The target is a bacterial stress responsive A/B barrel domain.

Target sequence: MIKHVVAFRMDKKLSADEKTDAMNKMKSLLEALPPKIDELEAAEVGINFNPTDAAFDVVLTTTHLSKEALGTYAGHPEHLEVLAYIRSVISERIVVDYEVS

Starting binder sequence: NKEAKIIIKEGKKLIKLLKKAIKNNKNAPKAMKKVAKKYLKKMEKLLKALEKKDDPEILKEAKKYFTYLEILYEIFEDYQ

Computed backbone of the complex, before any changes:
């Protein structure tokens, strides 16, 4: 079983209200994906409440049955549509992929 | 018009880059390559249509698929 963890920083050009709206929209779009994508077992989005210098703004955790399923999810049309939106509102993304026994 | 000419020019470059990335990438899943080829085919069709007629709706769709191809290229770069 694979966990795919992605942290995002929101684009600094966004106002505080725009950031809040964008983060909520990101959460809604990402968490709606599991019923649309067979290779995506679960998707959870957390919005950070503690904005420090080291903090990112949003974290996505996805669950996949295999490394192959993760790769198929990455290129899935439903995922690409959501990524097109996310790309317009973020400035940075970092990723950790790990196995869970 | 000027925006349509830019999308056609840059879209053709991006199509070439993604085709090369798909061909050279040993680690990318077959399903991901199949999806990327479908998006490439759609973009080629949109650019050809845009060359024949500068239609605002065709341009809008071509800009959307340009973004999809960029995202796919970035994903293929991660699988190098």
């Amino acid at each position: 079983m694979i966990k795919h963890v992605v942290a995002f920083r929101m684009d600094k050009k966004l106002s505080a209200d725009e950031k809040t709206d964008a983060m909520n929209k990101m959460k809604s779009l990402l968490e709606a994906l599991p019923p649309k994508i067979d290779e995506l077992e679960a998707a959870e989005v957390g919005i950070n409440f503690n904005p420090t210098d080291a903090a990112f703004d949003v974290v996505l955790t996805t669950t996949h049955l295999s490394k192959e399923a993760l790769g198929t999810y990455a290129g899935h049309p439903e995922h690409l549509e959501v990524l097109a939106y996310i790309r317009s509102v973020i400035s940075e993304r970092i990723v950790v992929d790990y196995e869970v026994s | 018009n000027k925006e349509a000419k830019i999308i056609i020019k840059e879209g053709k470059k991006l199509i070439k880059l993604l085709k090369k990335a798909i061909k050279n990438n040993k680690n990318a899943p077959k399903a991901m390559k199949k999806v990327a080829k479908k998006y490439l085919k759609k973009m080629e069709k949109l650019l050809k249509a845009l060359e024949k007629k500068d239609d605002p709706e065709i341009l809008k769709e071509a800009k959307k698929y340009f973004t999809y191809l960029e995202i796919l290229y970035e994903i293929f770069e991660d699988y190098q």

All structures here are computed, as is every verdict on whether a mutation strengthens, weakens or maintains binding; nothing is measured.

Problem: Binder I71 lies against target L80, L83, A84 and R87, and binder E74 forms a salt bridge with that arginine. What follows from I to Y at position 71 and E to S at position 74?

Solution: Predicted binding is reduced, and the candidate has no reliable placement on the target. Tyrosine may crowd a largely nonpolar patch, while serine gives up the charge pairing. Either could be responsible.

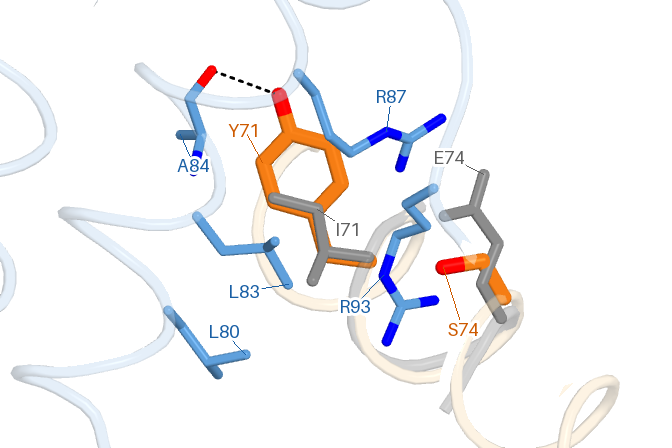
I to Y at 71 and E to S at 74 near target L80, L83, A84 and R87, with old side chains gray, new ones orange and target residues blue. These views use one predicted model apiece and draw its polar contacts as dashes; the description keeps to bonds found in a majority of the models.

Problem: Binder E70 also pairs with target R87, while binder Y79 grazes target L70. How does E to K at position 70 fare with Y to K at position 79?

Solution: The candidate underperforms in silico, and its binding mode is uncertain. Lysine at 70 may repel the target's arginine, though losing the tyrosine could also matter.

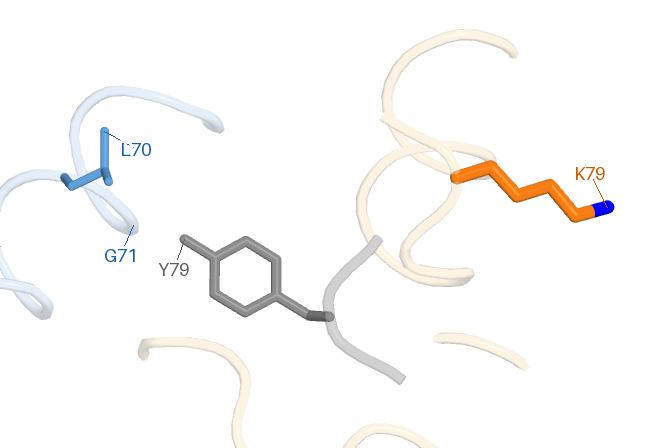
Y to K at 79, overlaid on the earlier pose, near target L70 and G71.

Problem: Binder Y68 rests on target L80 and E81. What if Y to F at position 68 accompanies E to Q at position 70, the neighbor of target R87?

Solution: Predicted binding is essentially unchanged. Phenylalanine keeps the same packing, and glutamine only brushes target R87. Neither the hydroxyl nor this salt bridge seems necessary here.

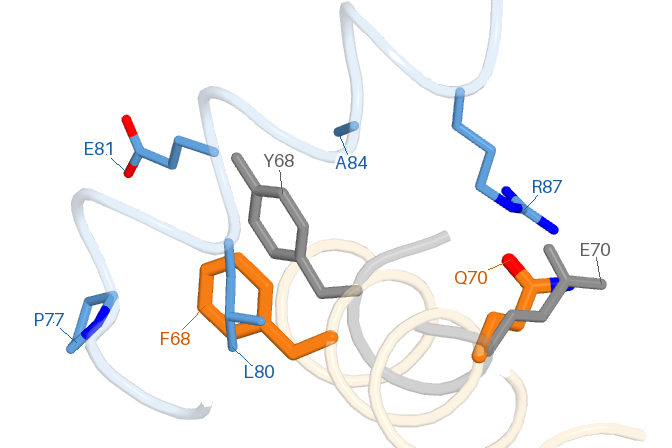
Y to F at 68 and E to Q at 70, with target L80, E81 and R87.

Problem: Binder I75 touches target A74. What does I to M at position 75 do alongside E to Q at position 70, again opposite target R87?

Solution: The candidate performs about as well in silico as the running best, still the starting design. Glutamine again makes little contact, and flexible, nonpolar methionine takes over the packing on target A74.

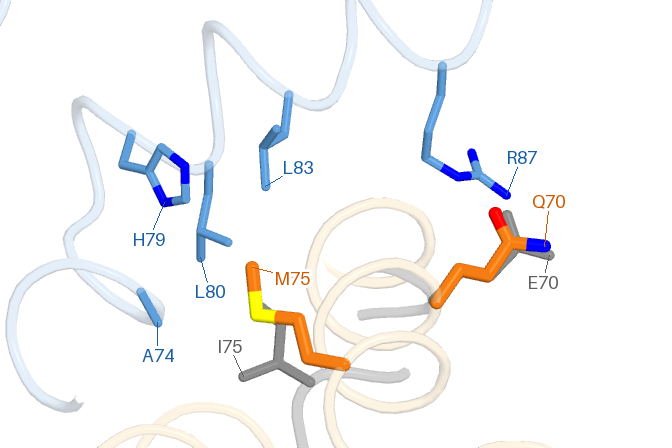
I to M at 75 and E to Q at 70, with target A74 and R87.

Problem: Binder A31, on the second helix, just reaches target T72. What comes of A to M at position 31 with E to V at position 70, the partner of target R87?

Solution: Affinity is expected to stay about level. Methionine settles against target T72, while valine skims R87. The added nonpolar contact brings no evident net gain.

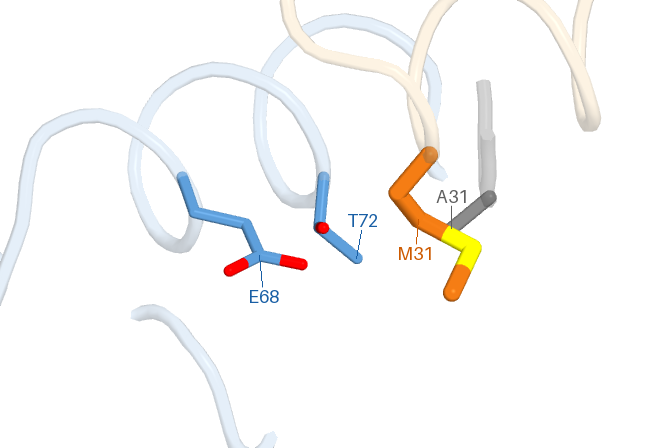
A to M at 31, beside target E68 and T72.

Problem: Binder L72 packs against target L80, and binder Y79 lightly contacts target L70. What is the effect of L to A at position 72 and Y to M at position 79?

Solution: This is expected to be a weaker binder, and no dependable complex emerges. Alanine is probably too short to cover target L80, although the change at 79 may contribute.

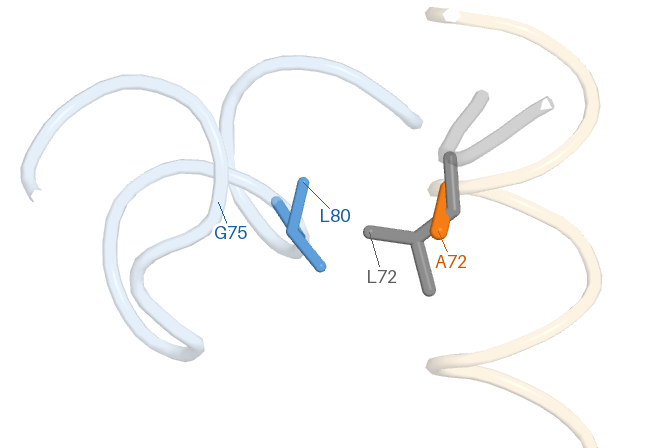
L to A at 72, near target G75 and L80.

Problem: Binder L72 and I75 meet target L80 and A74, respectively. How does the design respond to L to K at position 72 and I to L at position 75?

Solution: The pair is expected to reduce affinity, and the pose becomes uncertain. A charge against the target's leucine is a plausible cause, but the reshaped side chain at 75 is not tested alone.

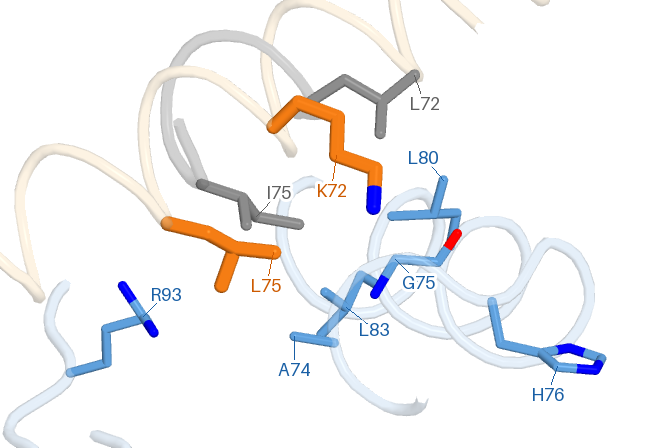
L to K at 72 and I to L at 75, with target A74 and L80.

Problem: Binder Y39 leans on target P77 and L80, while binder K53 sits in a loop without lasting target contact. What happens with Y to H at position 39 and K to N at position 53?

Solution: Predicted binding is improved, and both mutations enter the running best. Histidine stays on target P77 and hydrogen bonds to the backbone of target G75. The backbone of binder A31 also gains a hydrogen bond to target E68. Since binder N53 makes no steady contact, the smaller, polar ring at 39 is the likelier cause.

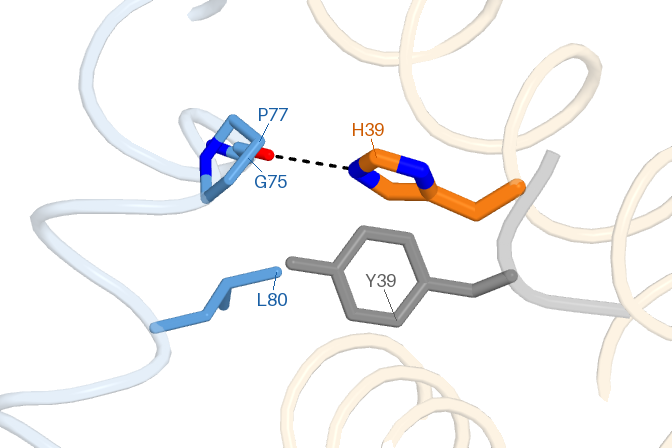
Y to H at 39, with target G75, P77 and L80.

Problem: Besides that backbone bond, binder A31 now packs on target E68 and T72, while binder I75 meets target A74. What about A to L at position 31 and I to V at position 75?

Solution: The candidate underperforms badly in silico, with no credible pose. Branched leucine may fit poorly where flexible methionine was tolerated earlier, or valine may leave a gap at 75.

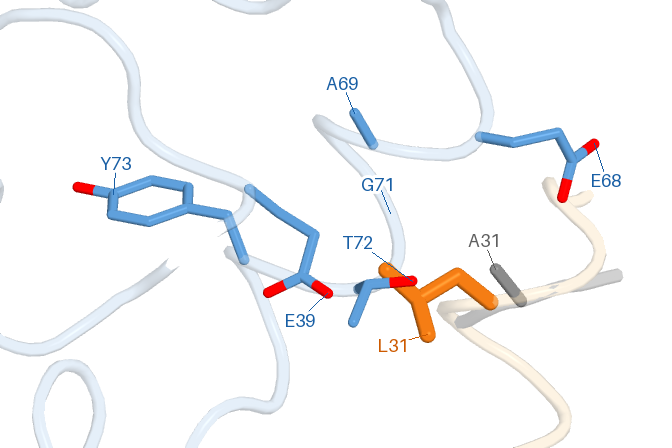
A to L at 31, overlaid on the earlier pose, near target E68, G71 and T72.

Problem: Binder E70 and E74 both form salt bridges with target R87. Where do E to L at position 70 and E to D at position 74 leave the design?

Solution: Predicted binding holds about steady. Leucine has no persistent target contact, but aspartate keeps the salt bridge and packs against the arginine. An acid at 74 appears sufficient.

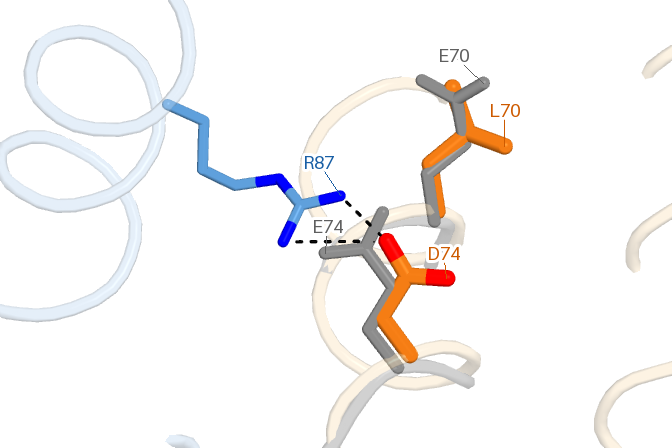
E to L at 70 and E to D at 74, with target R87.

Problem: Binder V35 sits on target T72 and G75, and binder I71 on target L80, L83, A84 and R87. What results from V to L at position 35 and I to H at position 71?

Solution: A much weaker binder is expected, and its position on the target is unresolved. Leucine may hold the helices apart, and polar histidine seems ill suited to the leucine-rich patch.

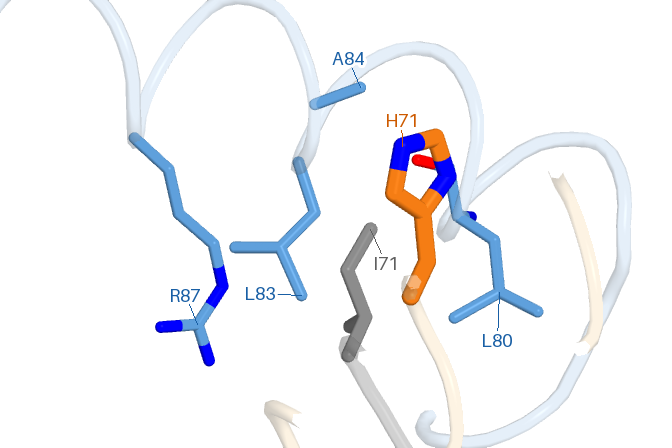
I to H at 71, among target L80, L83, A84 and R87.

Problem: Binder Y65 has no steady target contact, whereas binder Y68 packs on target L80 and E81 and now hydrogen bonds to the latter. How do Y to A at position 65 and Y to N at position 68 perform?

Solution: Predicted binding is reduced. Asparagine reaches only target L80. Binder A31 also loses its bond to target E68, and binder H39 leaves target P77. Given the earlier tolerance of phenylalanine, the ring at 68 probably helps seat the interface.

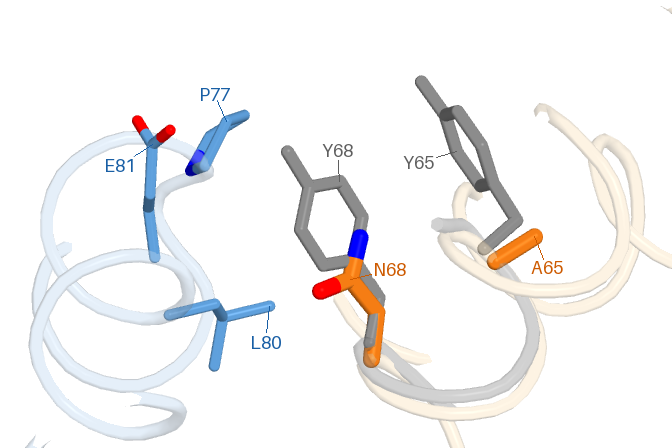
Y to N at 68 and Y to A at 65, with target P77, L80 and E81.

Problem: Binder V35 covers target T72 and G75, and binder I71 the patch around target L83. What do V to N at position 35 and I to W at position 71 produce?

Solution: The mutations are expected to reduce affinity sharply, and no convincing complex forms. Every ring tried at 71 accompanies a loss, suggesting a preference for aliphatic shape, though each comes with another mutation. Polar asparagine at 35 could also hurt.

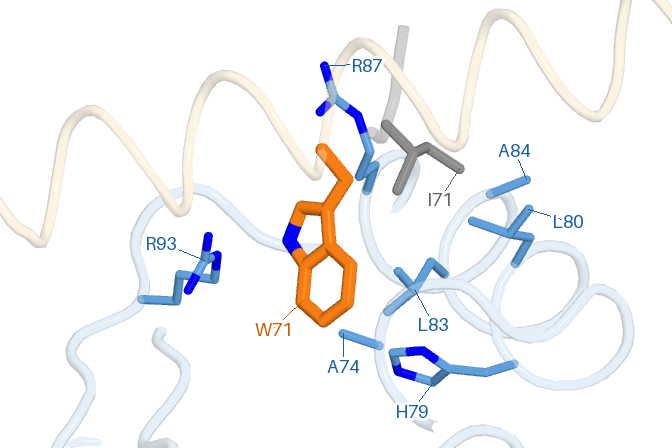
I to W at 71, near target L80, L83, A84 and R87.

Problem: Binder M32 spans target G71 and A74, and binder E74 pairs with target R87. What is the outcome of M to V at position 32 and E to D at position 74?

Solution: The candidate underperforms in silico. The salt bridge survives, but valine reaches only target G71, and binder A31 loses its bond to target E68. Since aspartate was tolerated before, valine's short reach is the likelier problem.

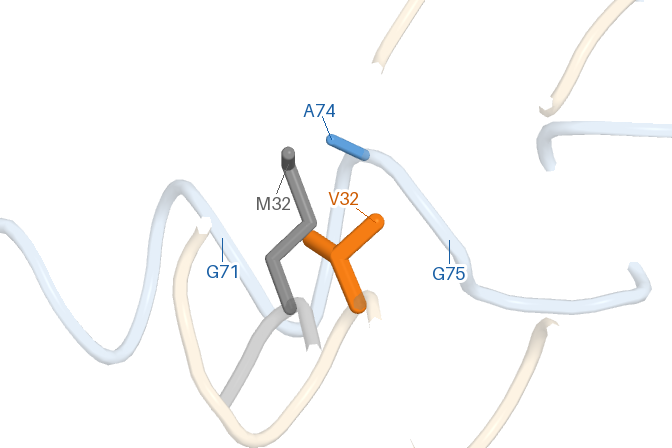
M to V at 32, with target G71, A74 and G75.

Problem: Binder A31 touches target E68 and T72, with a backbone bond to the former, while binder K38 has no regular target partner. What follows from A to S at position 31 and K to G at position 38?

Solution: This is expected to be a much stronger binder, and both mutations join the running best. Serine keeps alanine's contacts and adds hydrogen bonds to target E68 and to the backbone at E68 and T72. A small hydroxyl probably suits this close, polar site. Glycine makes no steady contact, although an indirect effect is possible.

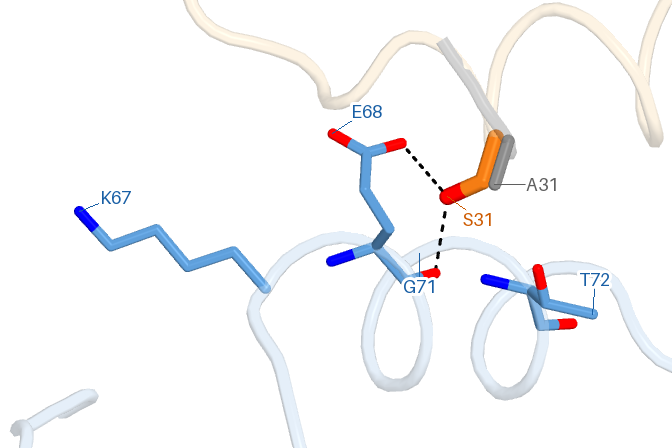
A to S at 31, with target E68, G71 and T72.

Problem: Binder M32 lies across target G71 and A74, and binder Y65 lacks a stable contact. How does M to L at position 32 fare with Y to A at position 65?

Solution: The candidate outperforms the running best in silico and replaces it, carrying both mutations forward. Leucine keeps the contacts with target G71 and A74, binder H39 gains target L80, and binder P29 leaves target G71. Leucine may supply the reach valine lacks with less flexibility than methionine, but the contacts do not settle which mutation helps.

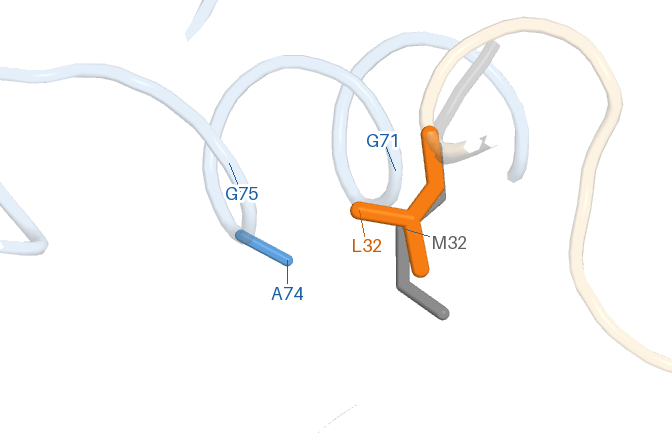
M to L at 32, with target G71, A74 and G75.

Problem: Binder L72 rests on target L80, while binder I75 now only brushes target A74, L80 and L83. What do L to V at position 72 and I to N at position 75 bring?

Solution: Predicted binding is greatly reduced. Valine still meets target L80, asparagine hydrogen bonds to the backbone of target A74, and binder S31 gains target G71. However, binder L32 loses target A74, binder H39 loses target P77, and binder Y68 loses its hydrogen bond to target E81. The smaller side chains may shift the whole interface unfavorably.

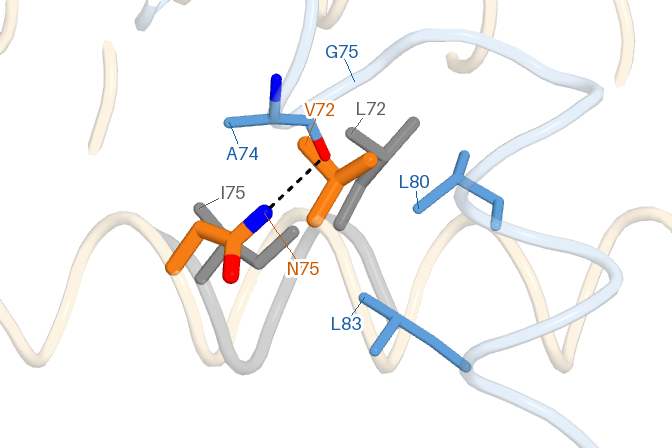
L to V at 72 and I to N at 75, with target A74, L80 and L83.

The best design overall carries S31, L32, G38, H39, N53 and A65. It has a confidently modelled interface and is expected to be a much stronger binder than the start.

Final binder sequence: NKEAKIIIKEGKKLIKLLKKAIKNNKNAPKSLKKVAKGHLKKMEKLLKALEKNDDPEILKEAKKAFTYLEILYEIFEDYQ

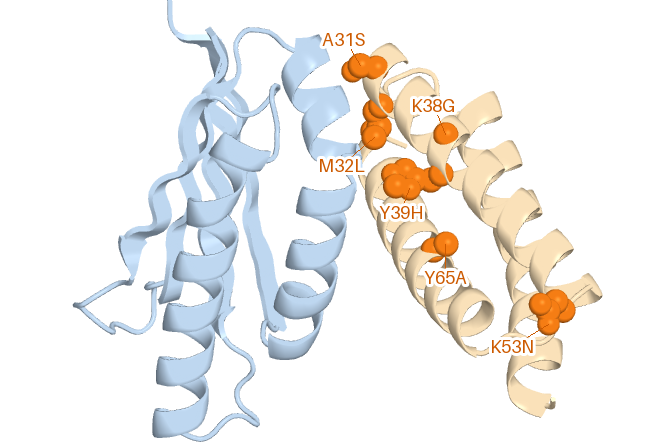
The final complex, with the target pale blue, the binder pale orange and side chains that differ from the start as orange spheres.

Against this target, the predictions favor nonpolar packing bordered by compact hydrogen bonding groups. On the binder's second helix, that means serine at 31 for target E68 and T72, leucine at 32 over target G71 and A74, valine at 35 near target G75, and histidine at 39 for that glycine's backbone. On the third helix, they favor an aromatic ring at 68, isoleucine at 71 and leucine at 72 around target L80, with isoleucine or methionine at 75. Acids at binder 74 and 78 pair with target R87 and R93, while the acid at 70 appears dispensable.

With the caution that every mutation is tested in a pair, the predictions argue against rings at binder 71, shorter or charged residues at 72, lysine at 70, leucine at 31, valine at 32, and asparagine at 68 or 75.